# Nanobody variants against the KH domain of ribosomal protein uS3

The target was the KH type-2 domain of small ribosomal subunit protein uS3 from *Salinispora tropica*.

Target sequence: IRRMMSKGLERAGISKVDIERTRDRVRVDIHTARPGIVIGRKGAEADRIRGKLEKLTGKQVQLNIIEVK

Starting nanobody (VHH), numbered sequentially: QVQLVESGGGLVQAGGSLRLACIASGRTSSIKIMAWFRQAPGKEREFVAAIFLGLGLNYYGESVKGRFTISRDNAKNTVYLQMNRLKPEDTAVYFCAAGREYTSGPNRPEAYDFWGQGTQVTVSS

The predicted pose of the binder on its target:
Amino acid sequence: IRRMMSKGLERAGISKVDIERTRDRVRVDIHTARPGIVIGRKGAEADRIRGKLEKLTGKQVQLNIIEVK
Amino acid sequence: QVQLVESGGGLVQAGGSLRLACIASGRTSSIKIMAWFRQAPGKEREFVAAIFLGLGLNYYGESVKGRFTISRDNAKNTVYLQMNRLKPEDTAVYFCAAGREYTSGPNRPEAYDFWGQGTQVTVSS
């Protein structure tokens, strides 16, 4: 998961990715200096990322974006 | 037309917790994003957190990371802000906001179409 996200989001200035798993869910916290790139127009990029993670893990994914200065 | 009403504000000691609620009424099916902002006396309005309804995506400002959690109650058109480990610097009027469109900039007040009247949160040292 971590490698996939780093590879696809290099331009977003991601400083840290935290992953927490439970039985039914995965929470992914993306720390980024460029949140607009991670979100994308009308949320399209974030939705694409969440969908890929759901297919990979087979679990519901909660995506959190945390702005870093 | 959408109306937003905040509740849950009050006085709390540093280190304490509060849970704010924002209840949306009216044409709520048009709302795609909800957020919390805050404004302390003499300061500009500051973004706190946003939730993209329907996308499983939350967004947090730098100053509140790890301490505040935004969530929703699907059954009641209510969005919550759970505030833990409160500090005197968190003292402000907290505003709920709602927008009809997803945005790449949820931290911008211009992204939101509807605003509540605000609820006061005071954190004593």
């Amino acid at each position: 998961i971590r490698r996939m996200m780093s590879k696809g989001l290099e331009r977003a200035g991601i400083s840290k990715v935290d992953i927490e798993r439970t039985r039914d869910r995965v929470r992914v916290d993306i720390h980024t200096a460029r949140p607009g790139i991670v979100i994308g127009r009308k949320g399209a990029e974030a939705d694409r990322i969440r969908g890929k993670l759901e297919k990979l893990t087979g679990k519901q994914v909660q995506l959190n974006i945390i702005e870093v200065k | 037309q959408v109306q937003l009403v905040e509740s849950g504000g009050g006085l709390v000691q540093a280190g304490g917790s509060l849970r704010l609620a924002c209840i949306a009424s009216g044409r709520t099916s048009s709302i795609k994003i909800m957020a919390w902002f805050r404004q302390a006396p003499g300061k500009e309005r500051e973004f706190v957190a946003a939730i993209f309804l329907g996308l499983g995506l939350n967004y947090y400002g730098e100053s509140v990371k790890g301490r505040f959690t935004i969530s929703r109650d699907n059954a009641k058109n209510t969005v919550y802000l759970q505030m833990n480990r409160l500090k005197p610097e968190d003292t402000a009027v907290y505003f709920c906001a709602a927008g009809r469109e997803y945005t790449s900039g949820p931290n911008r007040p211009e992204a939101y179409d509807f605003w509540g009247q605000g609820t006061q949160v005071t954190v004593s040292s």

All structures and outcomes described here were computed by a model, and none was measured in an experiment.

## Variant 1: L57I/Y102R

L57I/Y102R was predicted to bind more tightly than the starting nanobody and became the running best. In CDR2, L57 had rested against target A46, L63 and I65; the β-branched isoleucine kept A46 and L63 but exchanged I65 for D47. Binder Y59 gained target I39, while binder L55 lost target D47. In CDR3, R102 lay against target K42 as tyrosine had, presumably through its hydrocarbon stem, since both residues are positive. Neither replacement could be credited alone.

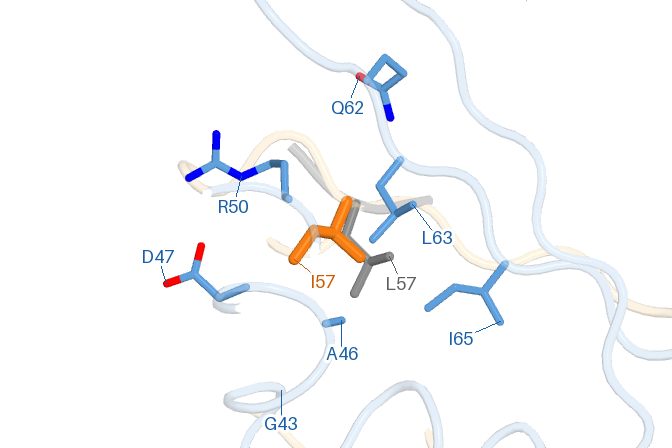
L57I near target A46, D47, L63 and I65, with the old side chain gray, the new one orange and target residues blue. Here and below, any dashes link polar atoms that lie close in one sampled model; the text follows the consensus of the predictions, so the two can differ.

## Variant 2: F52V/I57R

F52V/I57R was a far poorer predicted binder than the running best and was discarded. F52 had covered target I39, and I57 had adjoined target A46, D47 and L63, but the variant could not be placed reliably on the target. Shrinking the aromatic residue, or forcing a long, charged side chain into a partly nonpolar site, may have undermined CDR2.

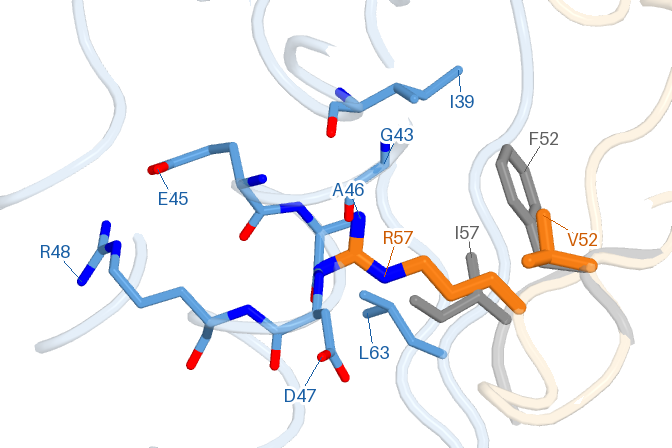
F52V/I57R overlaid on the earlier design's pose, near target I39, A46, D47 and L63.

## Variant 3: S104D/P106V

S104D/P106V was predicted to be tolerated, without displacing variant 1. S104 had only grazed the target, whereas aspartate settled against target G36, I39 and G40, and V106 preserved the proline's contact with I39. CDR2 gained contacts with target G43, D47 and R50, but binder L55 lost its backbone hydrogen bond to R50, and binder Y59 lost target P35 and its hydrogen bond to target E67. Gains and losses may have cancelled.

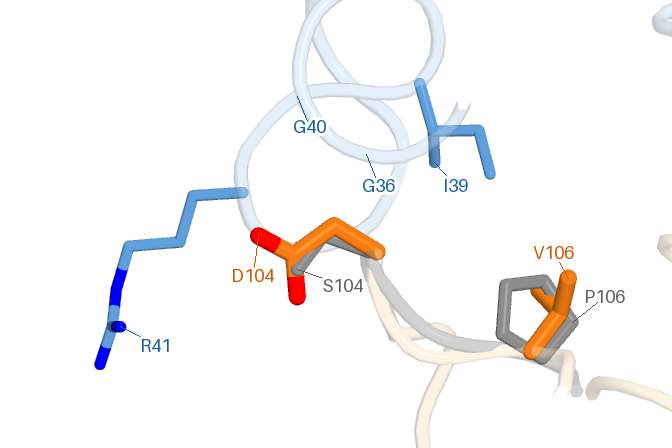
S104D/P106V beside target G36, I39, G40 and R41.

## Variant 4: R102G/P106I

R102G/P106I was predicted to be severely damaging and was dropped. R102 had met target K42 and P106 target I39; the variant had no dependable binding geometry. Introducing a flexible glycine while removing a rigid proline may have loosened CDR3, in addition to deleting the side chain that reached K42.

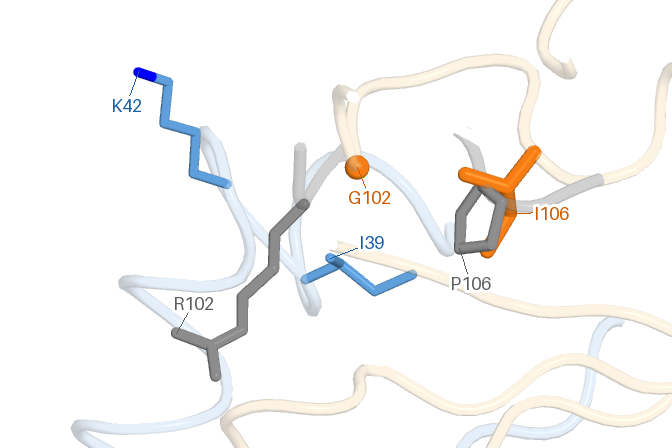
R102G/P106I with target I39 and K42.

## Variant 5: G56H/G105A

G56H/G105A was predicted to be advantageous and became the running best. G56 had formed backbone hydrogen bonds with Q62 and L63 in a target strand. Histidine retained these and laid its ring against Q62, a plausible partner for a polar aromatic group. Position 105 had no persistent target contact before or after, although alanine may have stiffened CDR3. Their contributions were not separated.

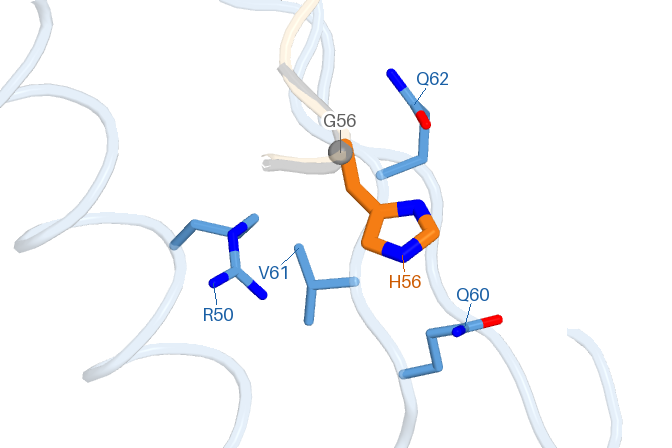
G56H beside target R50, Q60, V61 and Q62.

## Variant 6: I57L/P106T

I57L/P106T was predicted to bind more weakly than variant 5 and was not kept. Leucine exchanged the isoleucine's contact with target D47 for L63 and I65, while retaining A46. P106 had leaned on target I39, which threonine scarcely reached. Binder L55 and S104 gained target D47 and G36, respectively, but this apparently did not compensate for a more polar, less constrained residue at 106.

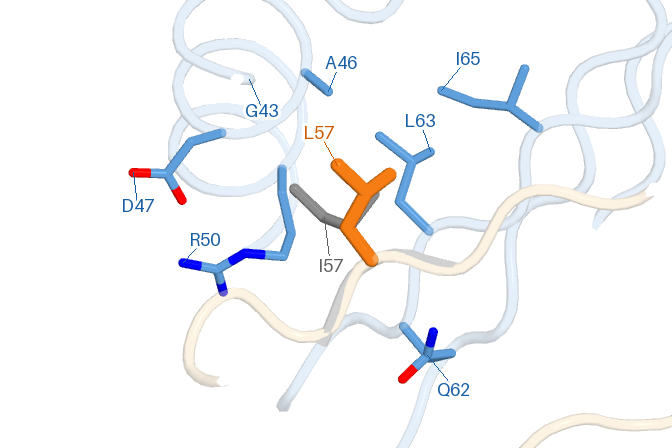
I57L among target A46, D47, L63 and I65.

## Variant 7: H56D/R102Y

With H56D/R102Y, the nanobody was a poorer predicted binder, so variant 5 remained the running best. Aspartate kept the main-chain bond to target L63 but lost both the hydrogen bond and the side-chain contact with target Q62. Y102 met target K42, as arginine had. The loss of Q62 offered a possible explanation, though an effect at 102 could not be excluded.

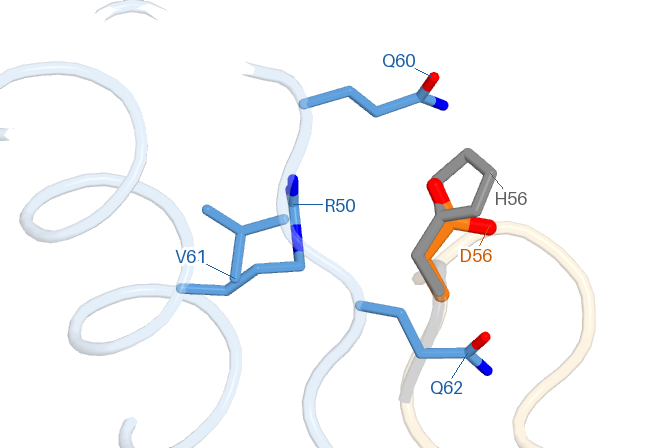
H56D near target R50, Q60, V61 and Q62.

## Variant 8: F52P/Y59T

F52P/Y59T was predicted to be damaging and was set aside. Proline did not maintain the contact of F52 with target I39. Y59 had spanned target P35, I39, I65 and E67, hydrogen-bonding to the last, whereas threonine reached only I65. Binder L55 also lost its bond to target R50. Binder E62 and N107 formed new hydrogen bonds to E67, but these probably could not replace aromatic cover over the nonpolar patch.

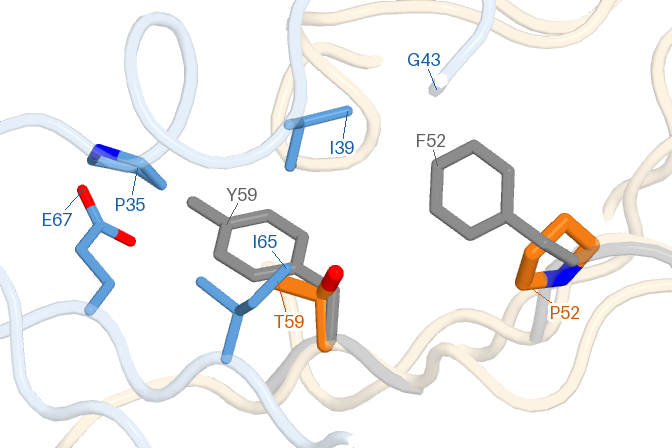
F52P/Y59T with target P35, I39, I65 and E67.

## Variant 9: R102S/S104Y

R102S/S104Y was predicted to bind far more weakly than the running best and was rejected. The short serine barely reached target K42, and Y104 held no lasting target contact where S104 had met target G40. Binder L55 and E62 gained target D47 and V68, respectively. The penalty may have reflected this part of CDR3 disengaging from the target loop.

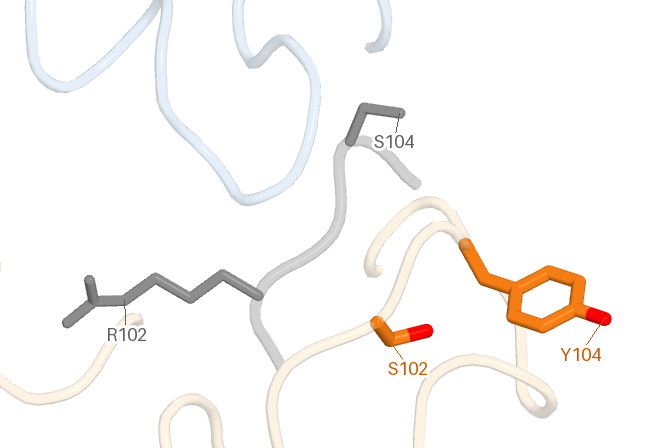
R102S/S104Y with the old binder overlaid on the new pose and no target residue near enough to draw.

## Variant 10: H56G/R102Y

H56G/R102Y, which restored two starting residues, was a poorer predicted binder than variant 5 and was not retained. Glycine kept the backbone bonds to target Q62 and L63 but lacked the ring that had rested on Q62. Tyrosine again met target K42. This suggested that H56, R102 or both were useful in this background.

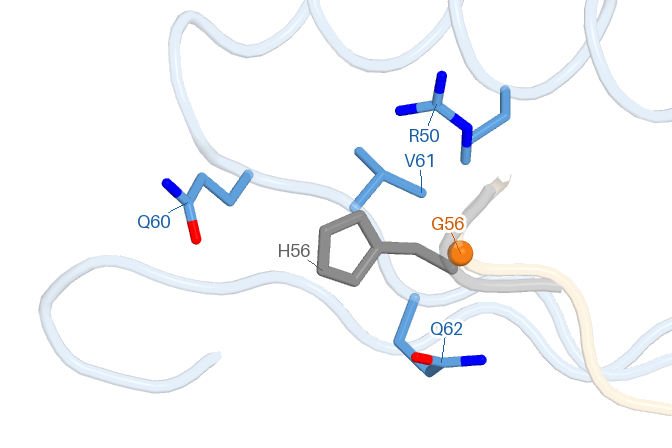
H56G near target R50, Q60, V61 and Q62.

## Variant 11: L55P/S104Y

L55P/S104Y was predicted to be strongly damaging, leaving the running best unchanged. P55 only brushed target D47 and R50, and the backbone hydrogen bond from L55 to R50 disappeared, possibly because proline distorted CDR2. Y104 extended the serine's contact with target G40 to G36 and I39, and binder H56 gained a hydrogen bond to target Q60. Both Y104 variants fared badly despite different contacts, so its bulk may also have been a liability.

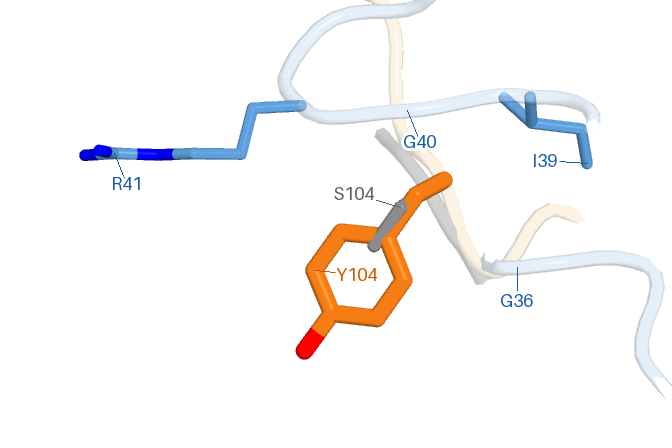
S104Y beside target G36, I39, G40 and R41.

## Variant 12: L55R/I57N

L55R/I57N was predicted to bind more weakly and was not carried forward. R55 formed a salt bridge with target D47, but lost the backbone bond to target R50 and brought a like charge near it. N57 hydrogen-bonded to D47 and R50 in place of the isoleucine's packing against A46 and D47. Binder Y59 lost target P35 and E67. The new polar bonds, including one from binder H56 to target Q60, apparently did not repay these costs.

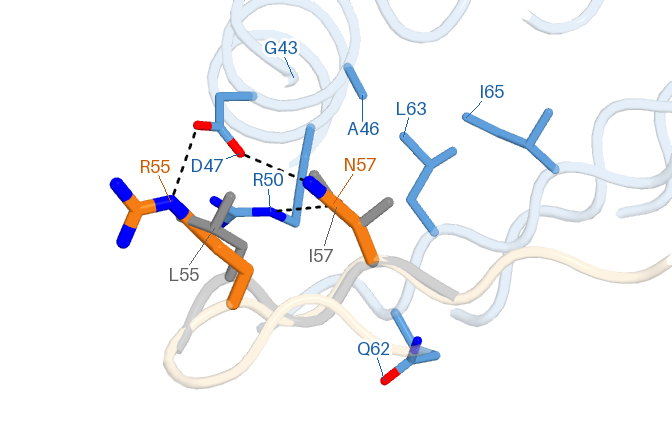
L55R/I57N near target A46, D47, R50 and L63.

## Variant 13: G99L/Y112V

G99L/Y112V was a better predicted binder than variant 5 and became the running best. Neither CDR3 position touched the target consistently, before or after replacement. Binder S104 gained target G36, while binder P106 lost target I39, and binder Y59 kept its hydrogen bond to target E67 but lost the accompanying packing. These shifts did not explain the gain, which may have arisen from how CDR3 folded against the nanobody itself.

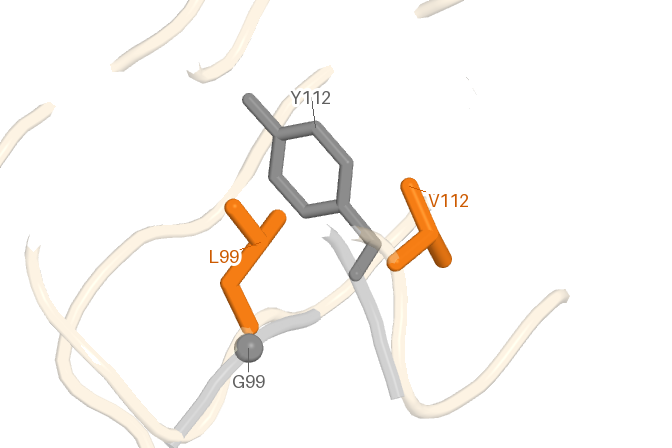
G99L/Y112V, with no target residue near enough to draw.

## Variant 14: H56G/R102Y

Applied to variant 13, H56G/R102Y was predicted to be tolerated, and the running best stayed the same. As in variant 10, glycine lost the side-chain contact with target Q62 but kept the backbone bonds, and tyrosine preserved the contact with target K42. The contacts did not account for the different outcome; the value of H56 and R102 appeared to depend on the rest of CDR3.

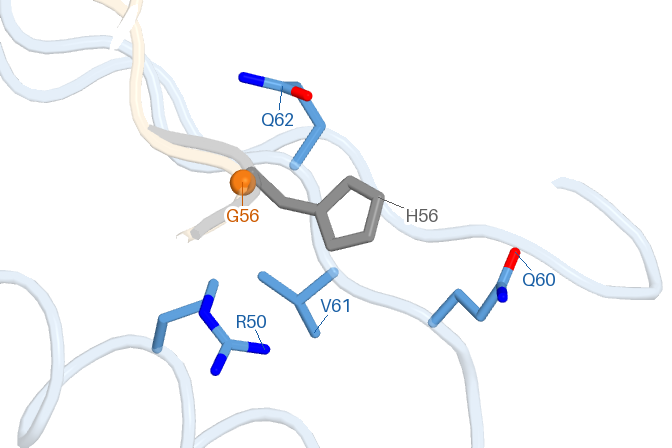
H56G alongside target R50, Q60, V61 and Q62.

## Variant 15: Y59D/R102K

Y59D/R102K was predicted to bind far more weakly than variant 13 and was discarded. Aspartate kept target I65 but gave up P35 and I39, and replaced the tyrosine's hydrogen bond to target E67 with a nearby like charge. Binder F47 and E62 made new contacts with E67, and binder P106 regained I39. Because K102 still met target K42, lost aromatic cover and repulsion at 59 were the likelier causes.

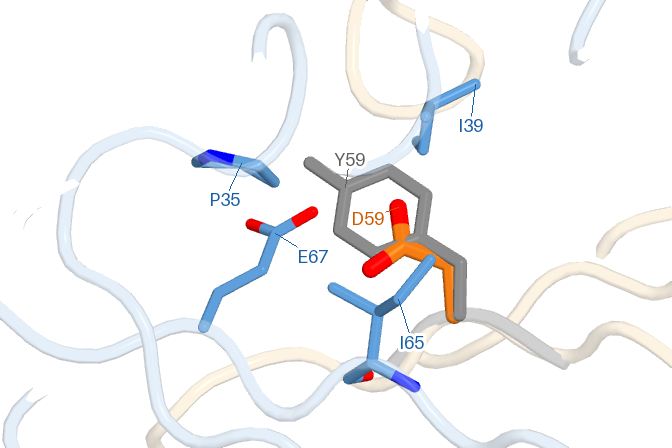
Y59D with target P35, I39, I65 and E67.

## Variant 16: N58Q/T103Y

N58Q/T103Y was a much poorer predicted binder and was dropped. N58 had paired through its main chain with target L63 and I65, while T103 had skimmed target I39, G40, K42 and G43. No trustworthy complex emerged for the variant. Glutamine could in principle make the same backbone bonds, so the earlier contacts did not explain the result, although tyrosine may have crowded the target loop.

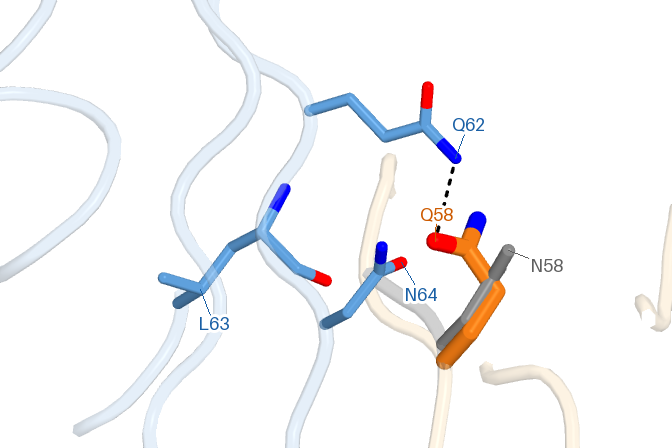
N58Q beside target Q62, L63 and N64.

## Variant 17: L55G/I57N

L55G/I57N was predicted to be highly damaging and was not adopted. Glycine lost the backbone bond to target R50 and made only slight contact with it. N57 again hydrogen-bonded to target D47 and R50, and touched L63, but left A46. A new salt bridge from binder R102 to D47 and renewed contact between binder P106 and target I39 did not rescue the variant. A more flexible, less hydrophobic CDR2 may have been responsible.

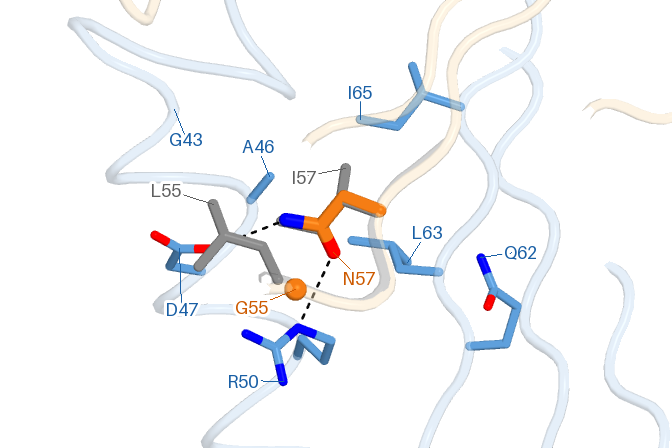
L55G/I57N near target A46, D47, R50 and L63.

## Variant 18: I57L/S104D

I57L/S104D was predicted to be tolerated, with no advantage over variant 13, which was retained. Leucine met target A46, L63 and I65 rather than A46 and D47, and binder L55 took up D47. D104 added target I39 to the serine's contacts with G36 and G40. Together with variant 3, this suggested that aspartate fitted at 104 and that P106T was the likelier liability in variant 6.

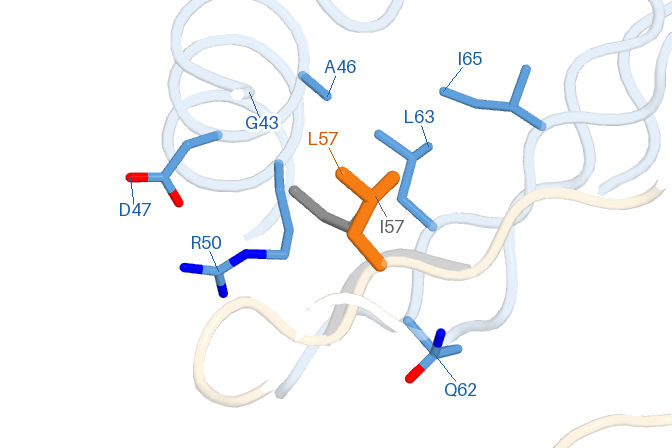
I57L among target A46, D47, R50, L63 and I65.

## Final design

Variant 13 was the best overall. It carried G56H/L57I/G99L/Y102R/G105A/Y112V and was a far better predicted binder than the starting nanobody, with a confidently modelled interface.

Final sequence: QVQLVESGGGLVQAGGSLRLACIASGRTSSIKIMAWFRQAPGKEREFVAAIFLGLHINYYGESVKGRFTISRDNAKNTVYLQMNRLKPEDTAVYFCAALRERTSAPNRPEAVDFWGQGTQVTVSS

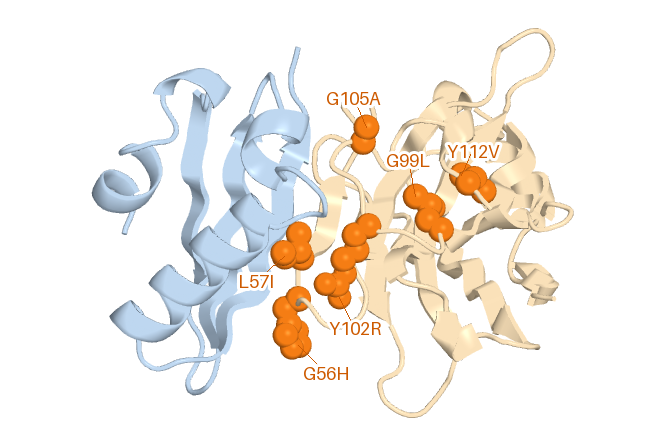
The final complex, with the target pale blue, the binder pale orange and side chains that differ from the start as orange spheres.

## What the predictions favored

The modelled interface rested on backbone hydrogen bonds from binder positions 56, 58 and 60 to the target strand from Q62 to E67, with binder E62 lying against target E67, V68 and K69. Around this pairing, the predictions favored aromatic F52 and Y59 over target I39, with Y59 also covering P35 and I65 and hydrogen-bonding to E67. They favored isoleucine or leucine at 57 against target A46, and leucine at 55, whose backbone bonded to target R50. Histidine at 56 added contact with target Q62, although glycine could serve in the final background.

In CDR3, the predictions favored a long side chain at 102, arginine or tyrosine, against target K42, and a compact serine or aspartate at 104 beside target G36 and G40. Proline or valine suited 106. L99 and V112 helped as a pair without steady target contact.

Because replacements came in pairs, the features to avoid were inferred rather than isolated. The predictions disfavored smaller residues at 52, 59 or 102, aspartate near target E67, arginine or asparagine at 57, proline, glycine or arginine at 55, and tyrosine at 104, as well as N58Q/T103Y. Added hydrogen bonds and salt bridges to target D47 or R50 did not improve predicted binding when they came at the expense of nonpolar packing and the backbone bond to R50.